Scientist: The target is LSm8, a U6 snRNA-associated Sm-like protein: MTSALENYINRTVAVITSDGRMIVGTLKGFDQTINLILDESHERVFSSSQGVEQVVLGLYIVRGDNVAVIGEIDEETDSALDLGNIRAEPLNSVAH

The starting binder is a nanobody: EVQLVESGGGLVKPGGSLRLSCAASGFTVSRYIMAWFRQAPGKEREFVSAIDSDGLTLYADSVKGRFTISRDNAKNSLYLQMNSLRAEDTAVYYCARQGPVQRRDGGGARRYWGQGTLVTVSS

In silico complex, binder last:
């Protein structure tokens, strides 16, 4: 049983996928293989030359075999970020 | 035009069963994440179950083991089989489809909802 994830139901999480995507959304459910359903989600797309682009996804499932990292976002801190001024190299794909 | 029409709600006694249907038009259900949400009086809408294009199913803990989501691609329909119903399951149940990716013209992701069907579990 993944009791840590249960505590994050209805909280905003950031999910880093194995193919290097960052998906942010409200965790609505999960199963024992860490398949996740997110609501009000978006992808954050990083580049070295432009600010973070947010691509709205809405209702979205992240497959457990594509989940690399899960973390809770502190909404107060996150809302204060200036995503337009953040520059970072995109994450490399981790293909199998 | 995308449309979702829920049906099958009604009054049922605790321990009973009910099967909800969602007839979809304007898109192919098997190509999208489809979900059931519910909203009890005075409460926020909550997630019940989802099924993705590959047939993976997910359930809220409160319904796991009692509810089964499924779809029938030939009828372009989504279903929710509800067994062992409890008073806490009383709600308006909504069928939902995954929305499209945001467009350049500034609209947010659009989630398509049906009108809802009322399920009342009461002795």
């Amino acid at each position: 049983m993944t009791s840590a994830l249960e505590n994050y139901i209805n909280r905003t999480v950031a999910v880093i996928t194995s193919d290097g995507r960052m998906i942010v959304g409200t965790l609505k459910g999960f199963d024992q293989t860490i398949n996740l359903i997110l609501d009000e989600s978006h992808e954050r797309v990083f580049s070295s030359s432009q600010g973070v682009e947010q691509v709205v996804l809405g209702l979205y499932i992240v497959r457990g075999d594509n989940v690399a990292v899960i973390g809770e976002i502190d909404e107060e801190t996150d809302s204060a970020l200036d995503l337009g001024n953040i520059r970072a190299e995109p994450l490399n794909s981790v293909a199998h | 035009e995308v449309q979702l029409v829920e049906s099958g709600g009604g009054l049922v006694k605790p321990g009973g069963s009910l099967r909800l249907s969602c007839a979809a038009s304007g898109f192919t259900v098997s190509r999208y994440i489809m979900a059931w949400f519910r909203q009890a009086p005075g409460k926020e809408r909550e997630f019940v179950s989802a099924i993705d294009s590959d047939g993976l199913t997910l359930y809220a803990d409160s319904v796991k083991g009692r509810f089964t989501i499924s779809r029938d691609n030939a009828k372009n329909s989504l279903y929710l089989q509800m067994n062992s119903l409890r008073a806490e399951d009383t709600a308006v149940y909504y069928c939902a489809r995954q929305g499209p990716v945001q467009r350049r013209d500034g609209g947010g992701a659009r989630r398509y909802w049906g009108q809802g069907t009322l399920v009342t579990v009461s002795s």

How does it sit?

Colleague: It lies across the target's strands. Numbering each chain sequentially, binder Ile33 in CDR1 rests on target Leu59, Tyr60 and Ile61, while binder Leu58 in CDR2 nestles among target Phe30, Asp31, Asn35, Ile37 and Ile61. Salt bridges join binder Asp52 and Asp54 to target Arg63, and binder Arg111 in CDR3 to target Asp39. All structures and binding effects here are computed, not measured.

Scientist: What do the binder mutations p.Ala50Arg and p.Gln102Asp do together?

Colleague: The calculation strongly disfavors them and finds no reliable pose. Binder Ala50 in CDR2 grazes target Ile37 and Ile61, and binder Gln102 in CDR3 grazes target Val56. Charges may suit these greasy surfaces poorly, but neither mutation is isolated.

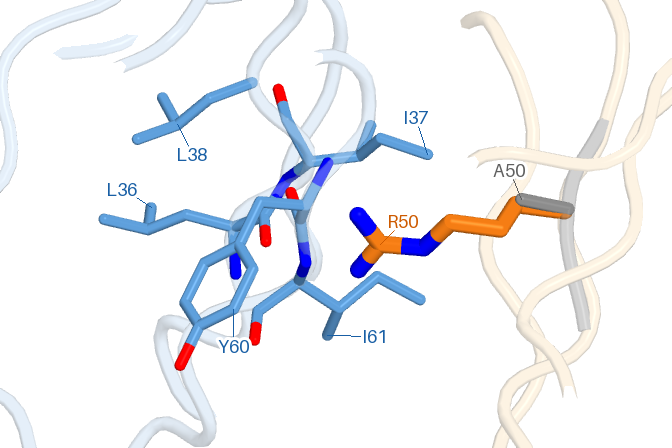
Mutation p.Ala50Arg is overlaid on the earlier pose, old side chain gray and new orange, with target residues including Ile37 and Ile61 in blue. Here and below, any dashes link polar atoms that lie close in one sampled model; the discussion ignores those that don't recur across predictions.

Scientist: And p.Leu56Asn?

Colleague: It is far inferior by the score, with no dependable placement. Binder Leu56 in CDR2 lies against target Asn35 and Arg63, and a polar amide probably cannot replace that nonpolar packing.

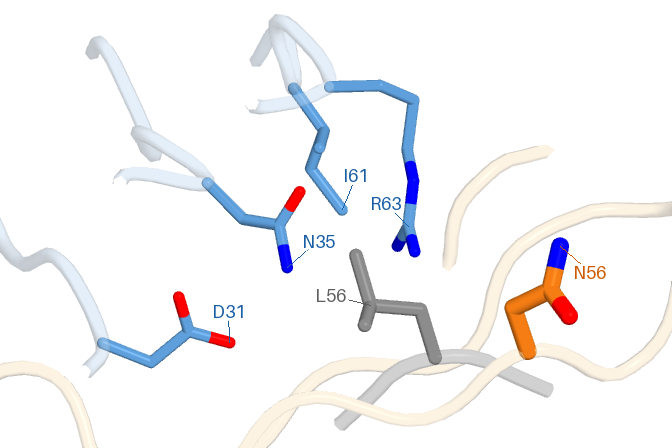
Mutation p.Leu56Asn appears beside target Asn35 and Arg63.

Scientist: What about p.Leu56Ile?

Colleague: This mutant is superior by the score and becomes the reference, the design to build on and compare against. Isoleucine keeps both partners, while binder Ala50 and Asp52 gain packing against target Ile37 and Ile61, respectively. Its different branching may help seat CDR2.

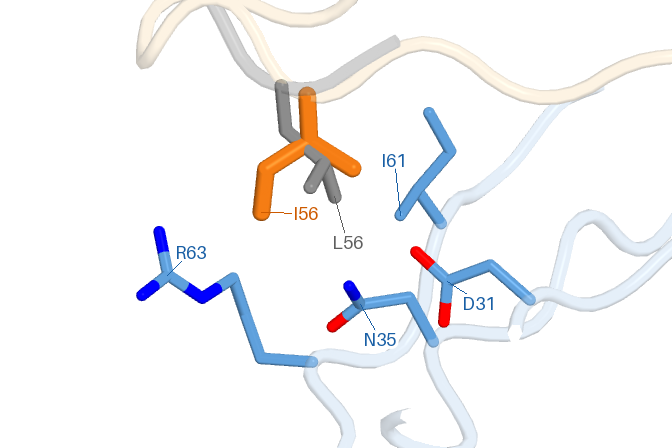
Mutation p.Leu56Ile appears with target Asn35, Ile61 and Arg63.

Scientist: How do p.Ile56Gln, p.Arg103Gln and p.Gly108Trp fare together?

Colleague: They are heavily disfavored by the calculation, leaving the pose uncertain. Binder position 56 turns polar, position 103 loses the charge that pairs with target Glu53, and position 108 gains bulk near target Val56. Any of these could contribute.

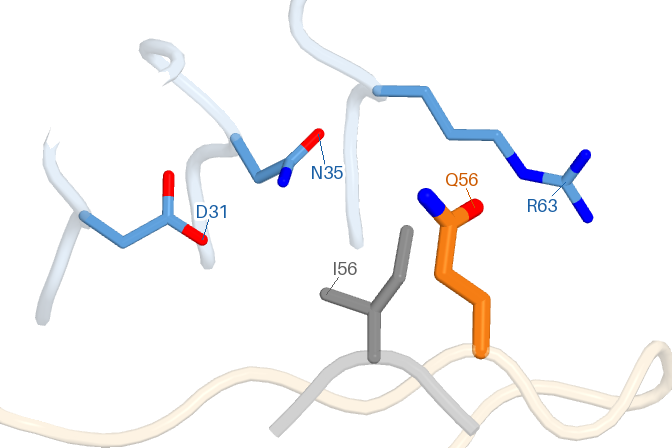
Mutation p.Ile56Gln appears with target Asp31, Asn35 and Arg63.

Scientist: And p.Gln102Phe?

Colleague: By the score it is far inferior, and no convincing pose emerges. In the reference, binder Gln102 and target Val56 share a backbone hydrogen bond. Phenylalanine has the same backbone, so its ring may instead disturb how the loop lies.

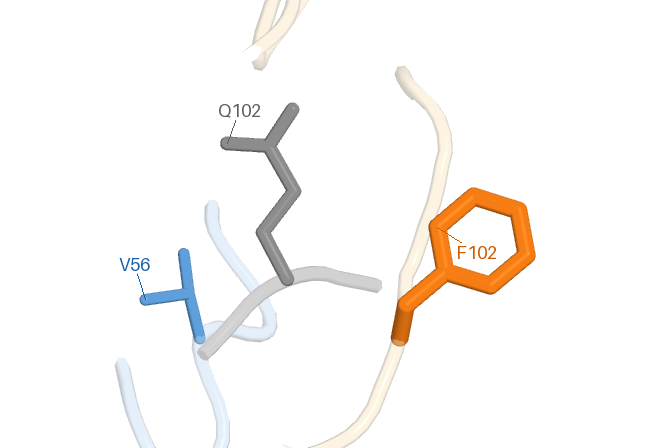
Mutation p.Gln102Phe is shown beside target Val56.

Scientist: What does p.Arg111Asn do?

Colleague: The calculation disfavors it. The salt bridge to target Asp39 becomes a hydrogen bond, and asparagine also packs against target Leu59 and bonds to its backbone. Other contacts appear, but binder Ala50, Asp52 and Leu58 lose some packing. The gains apparently do not cover the losses.

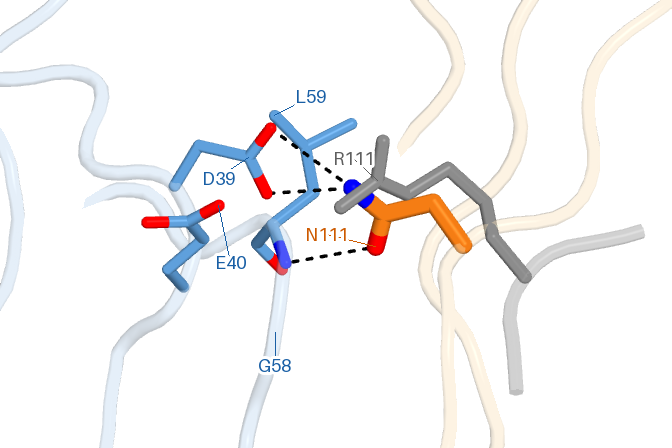
Mutation p.Arg111Asn is shown with target Asp39 and Leu59.

Scientist: And p.Leu58Tyr?

Colleague: That mutant is far inferior by the score and cannot be placed reliably. Binder Leu58 fills a niche lined partly by target Phe30, Ile37 and Ile61, which may be too tight for tyrosine.

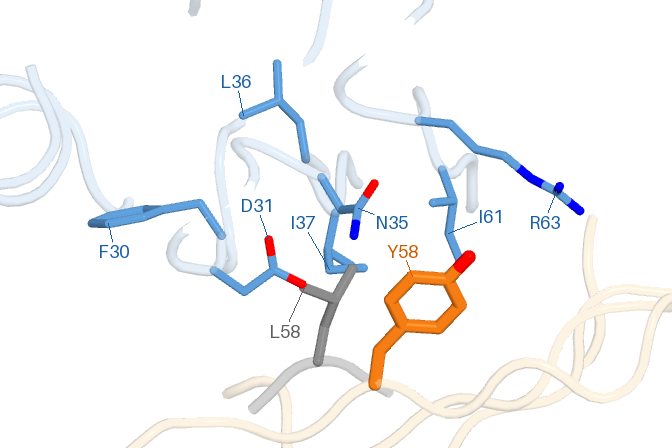
Mutation p.Leu58Tyr appears among target Phe30, Ile37 and Ile61.

Scientist: How about p.Ile33Leu?

Colleague: It is strongly disfavored by the calculation. Leucine still meets target Leu59, Tyr60 and Ile61. Binder Ala50 loses its packing against target Ile37, while binder Gln98 gains hydrogen bonds to the backbone of target Leu57 and Leu59. These contacts do not explain so large a drop.

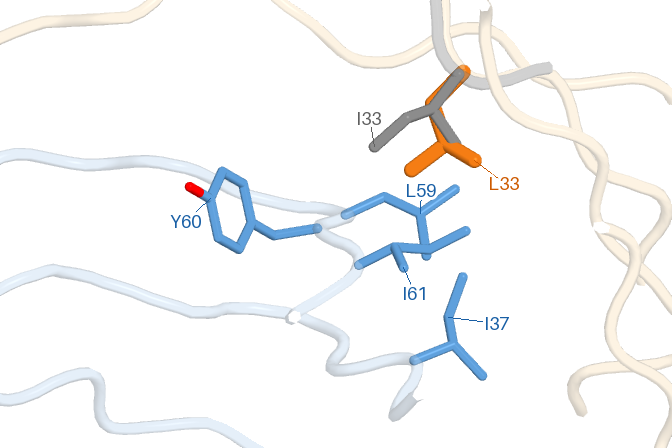
Mutation p.Ile33Leu appears with target Leu59, Tyr60 and Ile61.

Scientist: What happens with p.Arg104Pro?

Colleague: It is far inferior by the score, without a trustworthy pose. Binder Arg104 in CDR3 only brushes target Gln54 and Val56, so the cost may come from proline restricting the loop's backbone.

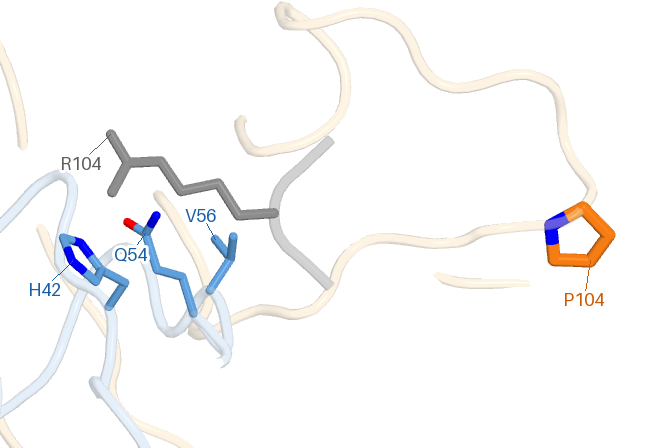
Mutation p.Arg104Pro is overlaid on the earlier pose near target His42, Gln54 and Val56.

Scientist: And p.Tyr59Arg with p.Gly107Glu?

Colleague: The calculation strongly disfavors the pair and leaves its placement unresolved. Binder Tyr59 in CDR2 only skims target Lys28 and Gly29, and binder Gly107 in CDR3 has no lasting partner, so contacts offer little explanation.

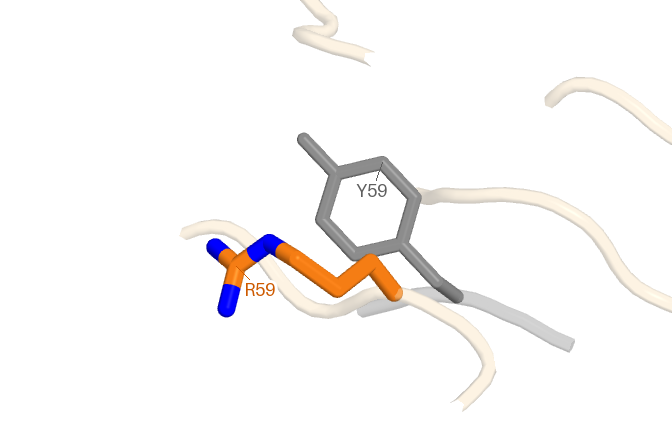
Mutation p.Tyr59Arg is shown with no target residue close enough to draw.

Scientist: What about combining p.Ile33Leu, p.Ile56Leu and p.Gln98Arg?

Colleague: The calculation favors this mutant, making it the reference. Where binder Gln98 in CDR3 hardly reaches target Leu59, Arg98 hydrogen-bonds to the backbone of target Leu57 and Leu59 and lies against Leu59 and Tyr60. Binder Leu33 keeps its position's partners, and the restored Leu56 adds target Ile61. Arginine's long stem and hydrogen-bond donors plausibly suit an exposed strand, but no mutant isolates its contribution.

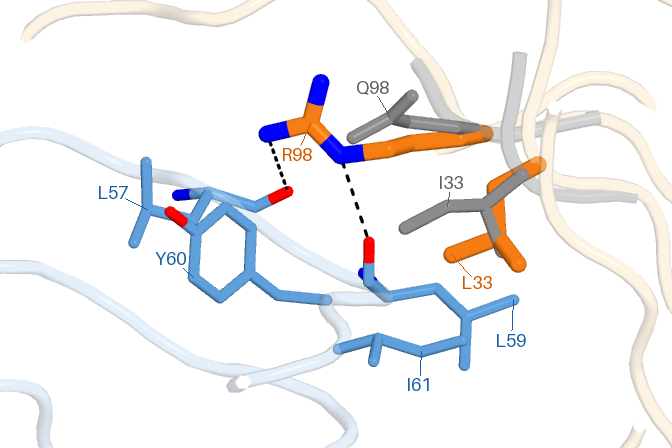
Mutations p.Ile33Leu and p.Gln98Arg appear with target Leu57, Leu59, Tyr60 and Ile61.

Scientist: And p.Arg31Ser?

Colleague: It is about level by the score, so the reference stays. Neither side chain at this CDR1 position steadily touches the target. Binder Arg104 loses its contacts with target Gln54, at no evident cost.

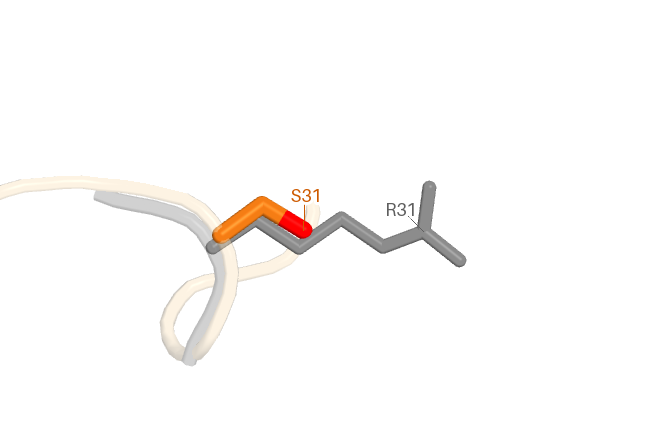
Mutation p.Arg31Ser is shown with no target residue in drawing range.

Scientist: How do p.Leu33Ile, p.Leu58Asn and p.Arg111Tyr fare?

Colleague: Together they are far inferior by the score, with no credible pose. Besides restoring binder Ile33, they put a polar group in place of the well-packed Leu58 and remove the charge facing target Asp39. Either could hurt, though their effects are not separated.

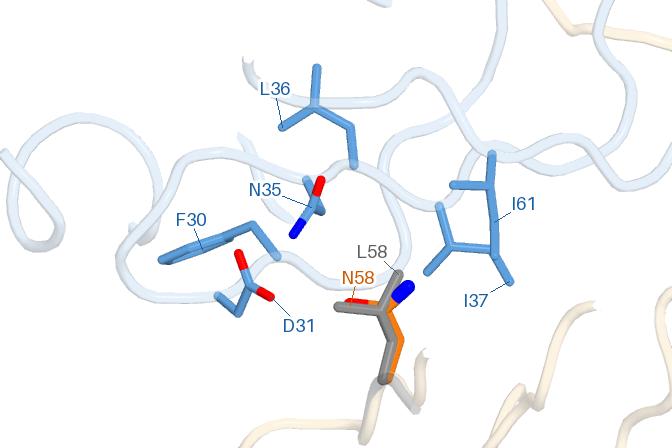
Mutation p.Leu58Asn is overlaid on the earlier pose among target Phe30, Ile37 and Ile61.

Scientist: What of p.Leu56Ile, p.Arg104Pro and p.Arg111Asp?

Colleague: The calculation heavily disfavors them. Binder position 56 loses target Ile61, position 104 loses its backbone bond and packing with target Gln54, and position 111 loses its bridge to target Asp39. Binder Asp52 also stops pairing with target Arg63.

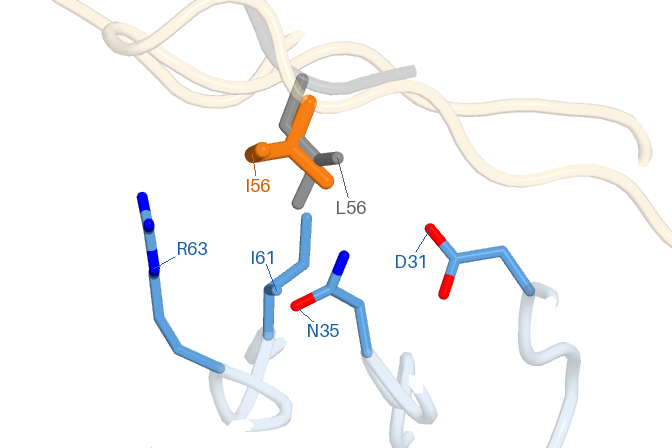
Mutation p.Leu56Ile appears near target Asn35, Ile61 and Arg63.

Scientist: And just p.Leu56Ile with p.Arg111Asp?

Colleague: This too is far inferior by the score, so the drop does not require proline. Binder Ile56 touches only target Arg63, and binder Asp52 again loses its bridge. Binder Asp111 sits near the like charge of target Asp39, although binder Arg45 now pairs with that acid. Repulsion is a plausible cause, but it is not isolated.

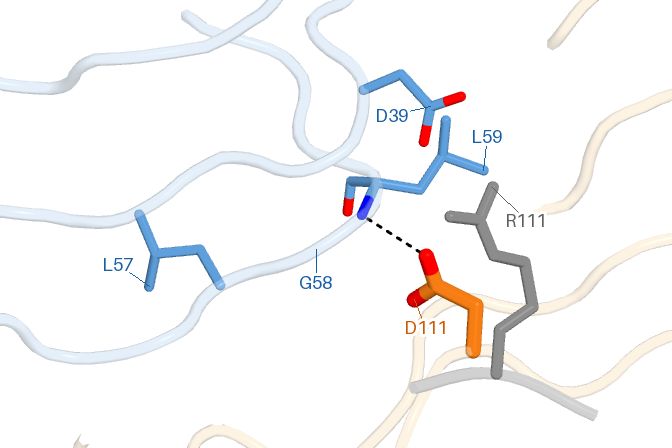
Mutation p.Arg111Asp appears with target Asp39, Gly58 and Leu59.

Scientist: What about p.Arg104Pro with p.Ala109Pro?

Colleague: Superior by the score, this mutant becomes the reference. Binder Pro104 gives up the backbone bond to target Gln54 but rests against both Gln54 and Val56. Binder position 109 has no steady contact before or after. Binder Leu33, Leu58 and Gln102 gain packing against target Ile37, Leu36 and Val56, respectively. The prolines may stiffen CDR3 in a suitable shape. Since p.Arg104Pro alone is strongly disfavored in an earlier reference, its effect seems to depend on the surrounding sequence.

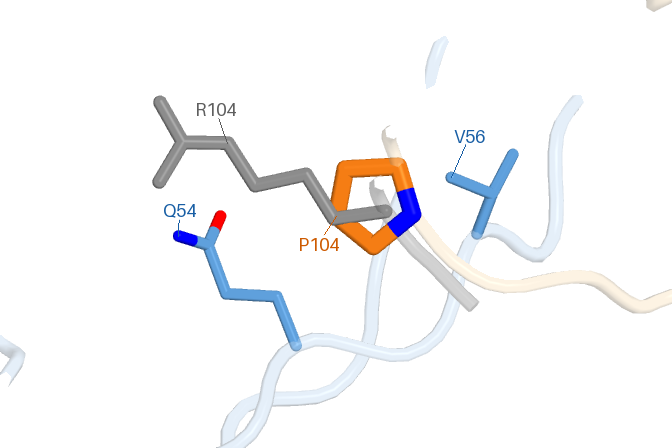
Mutation p.Arg104Pro is shown with target Gln54 and Val56.

Scientist: Which design is best overall?

Colleague: That one, far superior to the start by the score, with a confidently predicted interface. It carries p.Ile33Leu, p.Gln98Arg, p.Arg104Pro and p.Ala109Pro: EVQLVESGGGLVKPGGSLRLSCAASGFTVSRYLMAWFRQAPGKEREFVSAIDSDGLTLYADSVKGRFTISRDNAKNSLYLQMNSLRAEDTAVYYCARRGPVQRPDGGGPRRYWGQGTLVTVSS

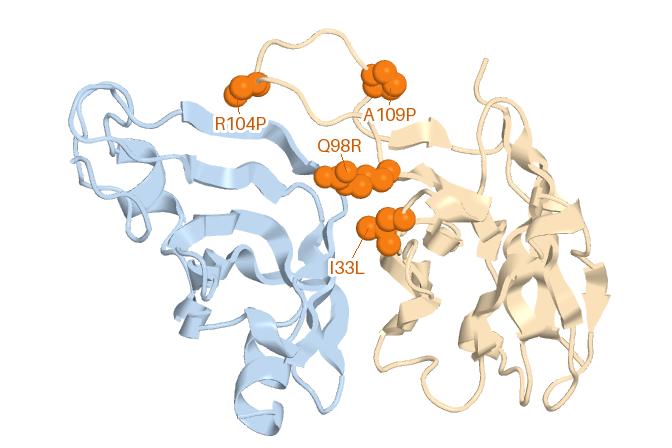
The whole complex shows the target pale blue and the binder pale orange, with side chains changed from the start as orange spheres.

Scientist: So what does this target want from a binder?

Colleague: The predictions favor aliphatic side chains at binder positions 33, 56 and 58, covering the surface around target Ile37 and Ile61, with framework Phe37 and Phe47 alongside. The favored design keeps binder Asp52 and Asp54 facing target Arg63, and binder Arg111 facing target Asp39. Its CDR3 follows the target strand from Gln54 to Tyr60, using Arg98, Val101, Gln102 and Pro104, though Arg98 and the prolines are favored only as parts of combinations.

The calculations argue against polar residues at binder position 56, aromatic rings at 58 or 102, and losing the positive charge at 111. Even exchanging leucine and isoleucine can matter greatly, so each mutation needs judging in the sequence that carries it.